The target is a short-chain dehydrogenase from Pseudomonas.

Target sequence: MADRRLVALQAQASEGVLYVDTAAPAEHIYDVAERRLNALEDLLRVLEVHDVGDVLVHETSRLASALVPLVGEARQLYGLAREKALVAGR

Starting binder sequence: EEEKKKFIKKPIKGFEKLVRILSKLGKLLAKVIKALANDDDDDDDDDDDDDGSSSQIMIILTSYLEELGKNIEELEIELEELKKELKKLEEE

Predicted starting complex, target first:
Amino acid sequence: MADRRLVALQAQASEGVLYVDTAAPAEHIYDVAERRLNALEDLLRVLEVHDVGDVLVHETSRLASALVPLVGEARQLYGLAREKALVAGR
Amino acid sequence: EEEKKKFIKKPIKGFEKLVRILSKLGKLLAKVIKALANDDDDDDDDDDDDDGSSSQIMIILTSYLEELGKNIEELEIELEELKKELKKLEEE
């Protein structure tokens, strides 16, 4: 129960429902982080195609609320994987 | 030894990509903020710009843009540290 290997995702878990297993290989953690970044790039590409100045002005706050968790999770995952790799390199 | 260099190169590439993504997102948000401020001045906005919705959206987007800027600055600092570590390994 008091398992120090699990780190709660900080993006928006109100009760810490989602966790990162820090015992997982650093490369797997990097892969998840990269998937987050790829999703972000894909969303930005879609927004550029759909003429952001017209359609998204009224929905931008909803869109930002979807993008913020992706940014936070990607940043946290890269940080965790980097710390794990630095400890192993020592 | 070369495996340790790989462990440093991966986060460098990841953080560089994240900085580019955040920069693009920031430019997109700034463009929307500017369009929102410029585009509705004469049409049929009707002066109820204080309706709350448009003003709240501007405040939220501006706050998010500031947060993105802070994230970019912190990531660039971490990138510099990682690049220094990689240089040390490549010299020895």

Every structure and binding outcome here comes from computation rather than experiment.

The first candidate is L25->F, in the binder's first helix, where leucine packs against target L44 and L67. It likely binds on par with the parent, the best design so far, which stays. The ring adds target L47 and A64, but binder L18 and I21 each lose a contact, perhaps cancelling the gain.

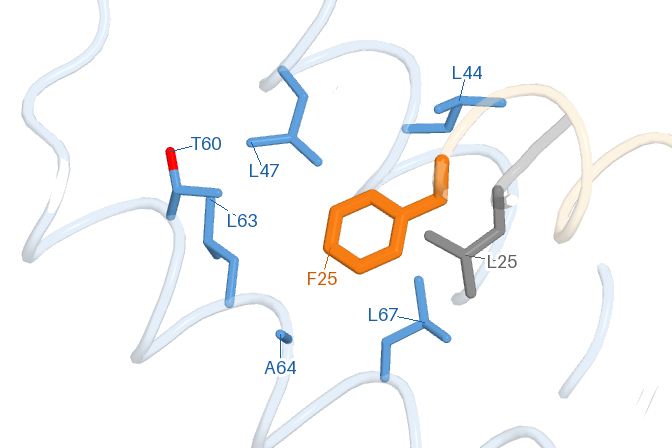
L25->F beside target L44, L47, A64 and L67, with the old side chain gray, the new one orange and target residues blue. In every panel, a dashed line is a polar contact in that particular model; the text goes by what most predictions agree on, which may be fewer bonds.

K17->H replaces a first-helix lysine that lies against target L37, hydrogen-bonds to N38 and forms a salt bridge with E41. According to the prediction, the binder holds the target no better or worse. Histidine keeps target L37 and hydrogen-bonds to E41, so the salt bridge seems dispensable.

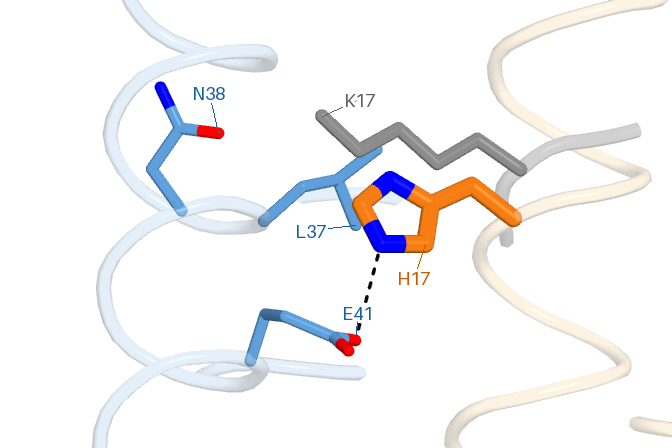
K17->H with target L37, N38 and E41.

S63->E and Y64->D fall in the second helix, where the serine has no lasting target contact and the tyrosine rests on target V68. When both are introduced, predicted binding is essentially unchanged. Binder E63 makes no lasting contact either, while D64 hydrogen-bonds to target S65, plausibly offsetting the lost packing.

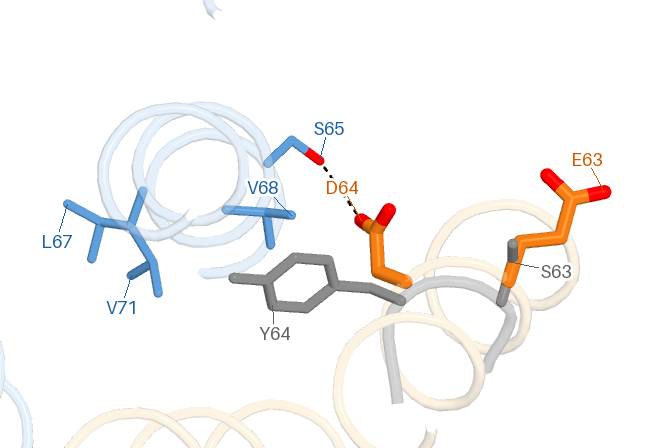
S63->E and Y64->D near target S65 and V68.

L25->K returns to the leucine lying against target L44 and L67. This edit compromises predicted affinity and is dropped. The model cannot place the variant reliably, so its contacts are unknown. Since phenylalanine is tolerated here, the likely problem is burying a charge among leucines.

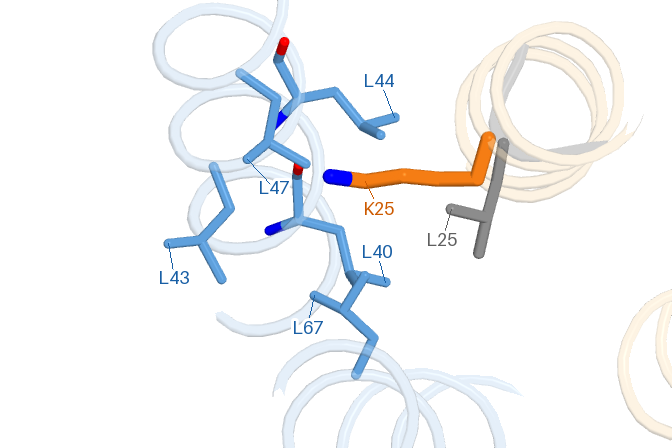
L25->K, overlaid on the parent's pose, with target L44, L47 and L67.

I21->T and Y64->Q alter a first-helix isoleucine touching target L37, L40 and E41, and the tyrosine on target V68. The pair is computed to be affinity-neutral. Threonine keeps only target L40, while glutamine touches target A64 and hydrogen-bonds to the S61 backbone. Either isoleucine contributes little, or new contacts compensate.

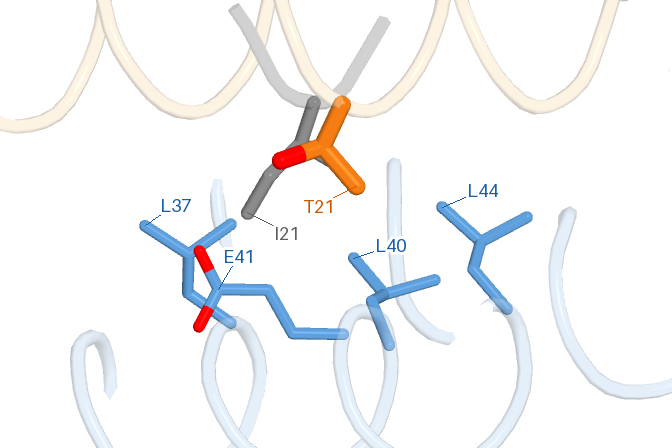
I21->T with target L37, L40, E41 and L44.

K4->I and L61->N change a lysine that touches target G89 and hydrogen-bonds to its backbone, and a second-helix leucine on target T60. With both in place, modelled binding is about the same as the parent's. Isoleucine still touches target G89, and asparagine hydrogen-bonds to target S61, so one hydrogen bond may simply replace another.

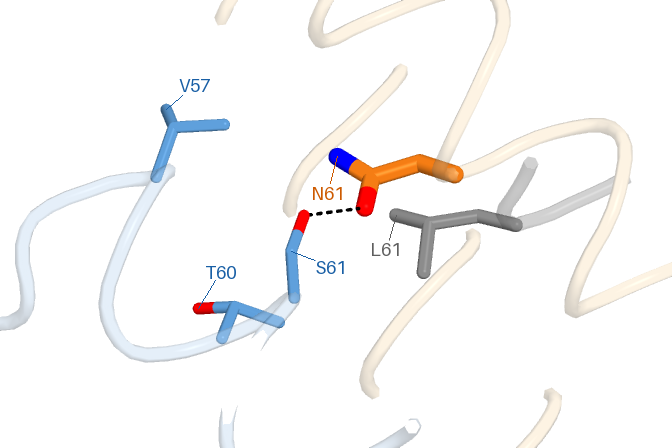
L61->N with target V57, T60 and S61.

F7->I and K17->I remove an early first-helix ring resting on target A85 and the lysine contacting target L37, N38 and E41. The result is likely on par with the parent. Binder I7 touches target A85 and L86, and I17 keeps only L37, again suggesting that the lysine's polar bonds matter little.

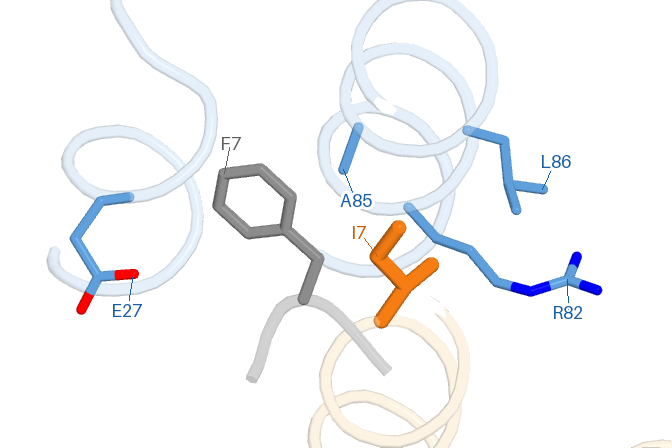
F7->I with target E27, R82, A85 and L86.

I21->F and K24->R change the isoleucine on target L37, L40 and E41, and a lysine a turn away that only grazes target L44 and E48. The prediction has this binder holding the target better, and it becomes the parent. Phenylalanine keeps the old contacts and reaches target L44 and V71, apparently filling more of the hydrophobic surface between the target's helices. Arginine lies on target L44 and forms a salt bridge with E48. Either edit could be responsible.

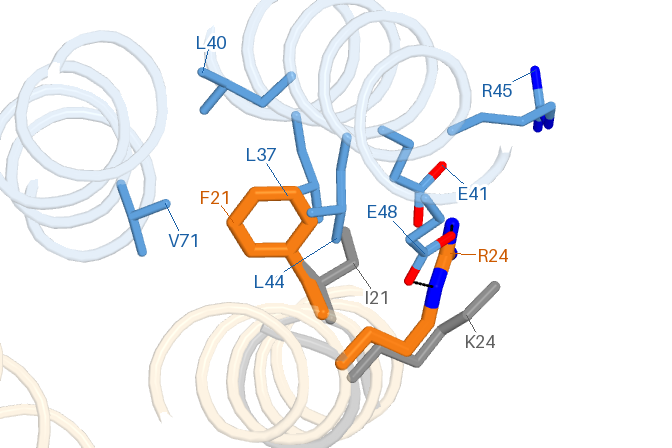
I21->F and K24->R with target L37, L40, L44, E48 and V71.

L75->Y and E85->D are second-helix edits, to a leucine against target R75 and a glutamate brushing target L86. Introducing them weakens predicted binding, so neither is kept. Tyrosine stays on target R75, and aspartate touches target L86 and pairs with R82. However, hydrogen bonds from binder K17 to target N38 and binder N71 to target R75 disappear. The bulkier ring may disturb its surroundings, though the edits cannot be separated.

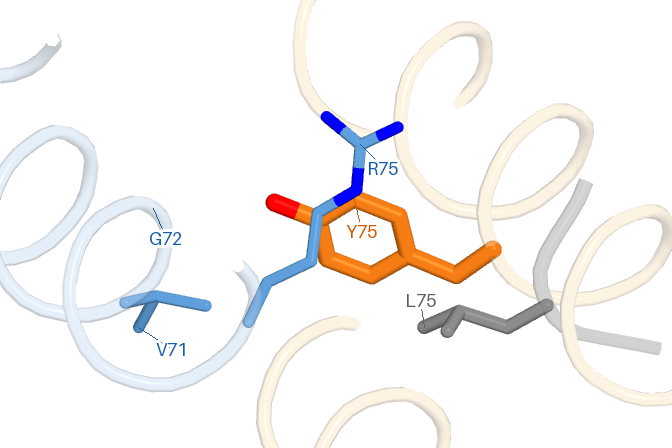
L75->Y with target V71, G72 and R75.

F7->W and F15->Y modify the first-helix rings on target A85 and Y78, respectively. Together they greatly boost predicted affinity, and both carry forward. Tryptophan spreads over target A26, E27, Y30, A81 and A85 and makes a backbone hydrogen bond with R82, while tyrosine stays on Y78. The broad indole, covering more than phenylalanine or isoleucine does, is the likelier cause, although neither edit is tried alone.

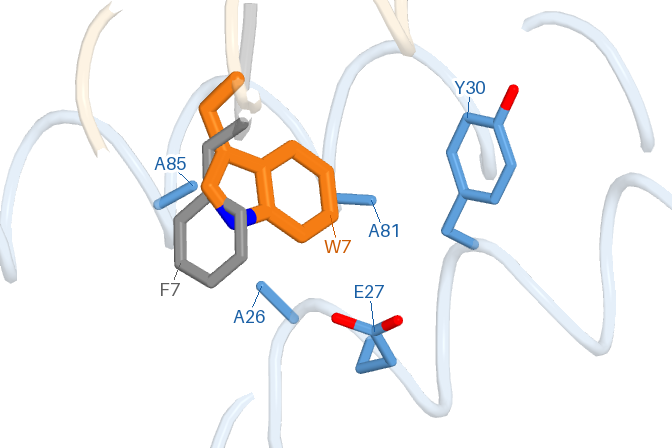
F7->W with target A26, E27, Y30, A81 and A85.

F21->I restores the original residue where the ring now contacts target L37, L40, E41, L44, L67 and V71. This change sharply reduces computed affinity, so phenylalanine stays. Isoleucine reaches only target L37 and L40, and new salt bridges from binder K17 and R24 to target E41 do not compensate. This single edit isolates the ring's importance, which probably comes from reaching both target helices.

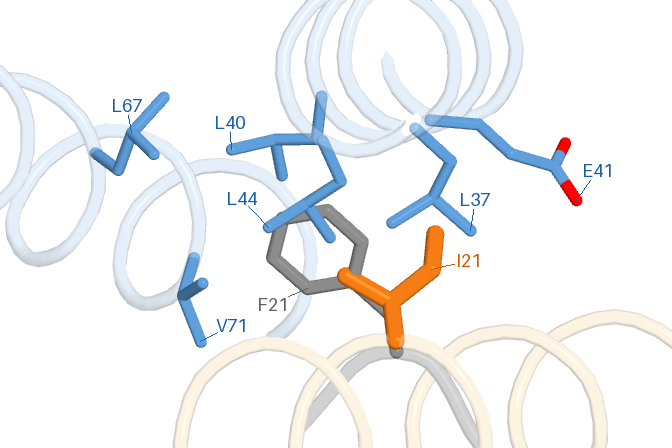
F21->I with target L37, L40, E41, L44, L67 and V71.

P11->L replaces a first-helix proline that touches target R82. With it in place, predicted binding is stronger, and this becomes the parent. Leucine contacts target Y30, R82 and L86, while binder I8 gains target L86 and binder E81 pairs with target R82. Better packing may be the reason, as may a more regular helix, since leucine supplies the backbone NH that proline lacks.

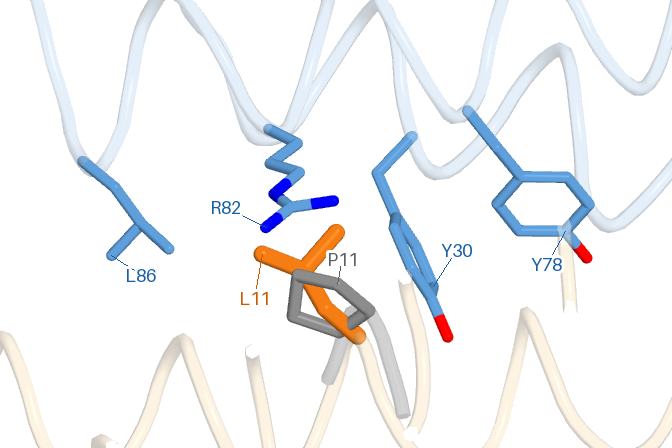
P11->L with target Y30, Y78, R82 and L86.

K4->R and G14->V change a lysine grazing target L86 and a first-helix glycine with a backbone hydrogen bond to target Y30. This candidate likely matches the parent, which is retained. Arginine touches target L86 and hydrogen-bonds to its backbone. Valine meets target Y30 and Y78, but binder L11 and Y15 lose those respective contacts, suggesting that packing is merely redistributed.

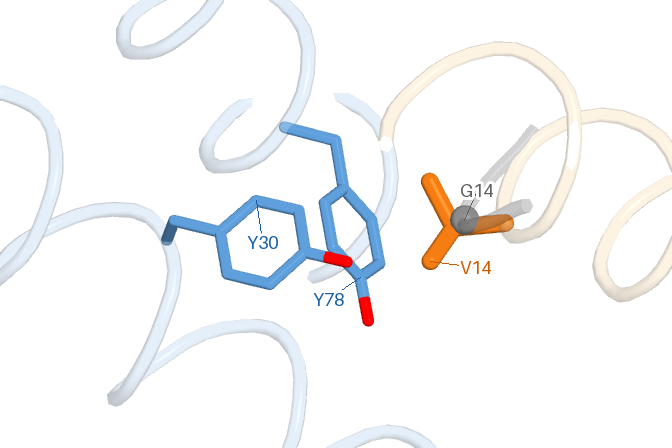
G14->V with target Y30 and Y78.

K17->R revisits the lysine, which now touches target L37 and hydrogen-bonds to N38. By the prediction, the binder's hold is no better or worse. Arginine keeps both contacts and adds salt bridges to target E34 and E41. These are probably exposed to water, where pairing charges earns little.

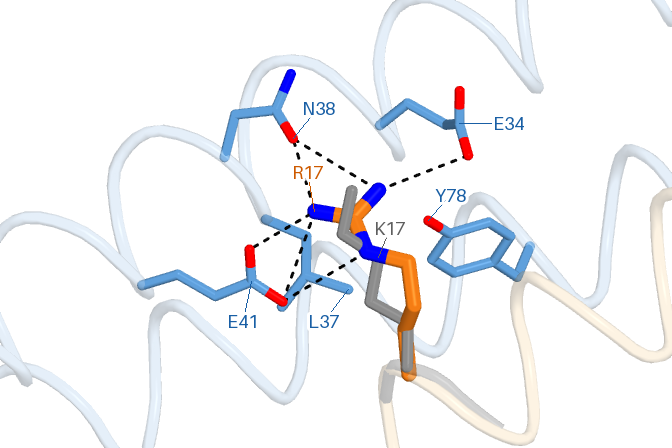
K17->R with target E34, L37, N38 and E41.

L61->E alters the second-helix leucine, now against target S65. Its introduction leaves modelled binding essentially unchanged. Glutamate hydrogen-bonds to target S61 and S65. As with asparagine earlier, this looks like an edge position where polar bonds can substitute for packing.

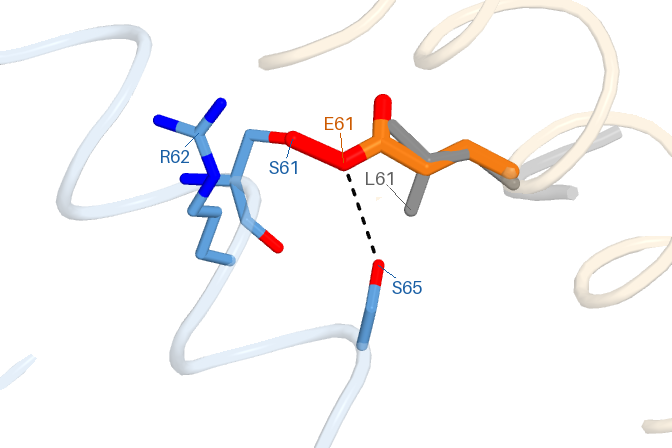
L61->E with target S61, R62 and S65.

K17->R and L29->F combine the edit at the lysine on target L37 and N38 with one at a first-helix leucine on target A64. The pair spares predicted affinity without raising it, and is not kept. Arginine again bridges target E34 and E41. Phenylalanine covers target T60, A64 and V68, but binder L25 loses V68 and binder L28 loses A64, so the ring seems to take over its neighbours' contacts.

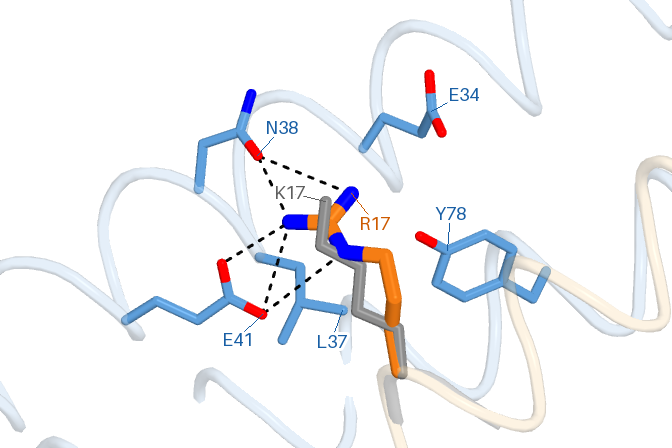
K17->R with target E34, L37, N38 and E41.

The best design carries F7->W, P11->L, F15->Y, I21->F and K24->R. It is predicted to bind far better than the starting binder, with a confidently modelled interface.

Final binder sequence: EEEKKKWIKKLIKGYEKLVRFLSRLGKLLAKVIKALANDDDDDDDDDDDDDGSSSQIMIILTSYLEELGKNIEELEIELEELKKELKKLEEE

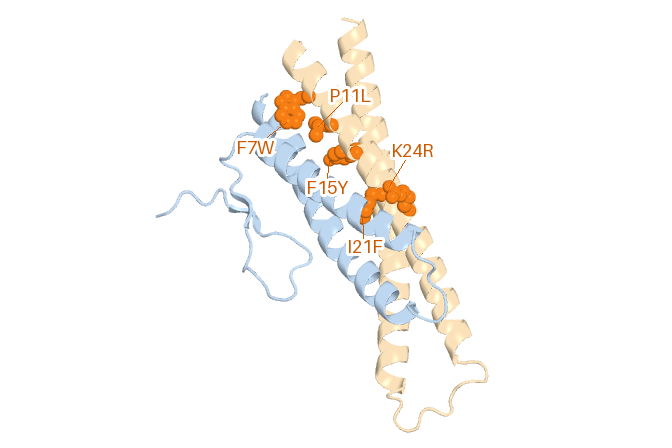
The final complex, with the target pale blue, the binder pale orange and side chains that differ from the start as orange spheres.

The predictions favor a binder whose first helix lays large hydrophobic side chains along the target's helices. The clearest preference is phenylalanine at binder position 21, spanning target L37, L40, L44, L67 and V71. Leucine is favored over proline at 11, against target Y30, R82 and L86. Tryptophan at 7, over target A26, Y30 and A85, is probably another anchor, though its gain comes together with binder Y15 on target Y78. Binder position 25 should stay hydrophobic, and R24 suits target E48, although its own contribution is unproven.

Binder positions 17, 61 and 64 tolerate varied side chains, and extra salt bridges from 17 bring no predicted gain. The second helix offers binder E74, E78 and E81 to target R75 and R82, but these are untested. The predictions argue against lysine at binder position 25, shrinking F21, and combining L75->Y with E85->D, and they do not reward bulk that only takes over a neighbour's contacts.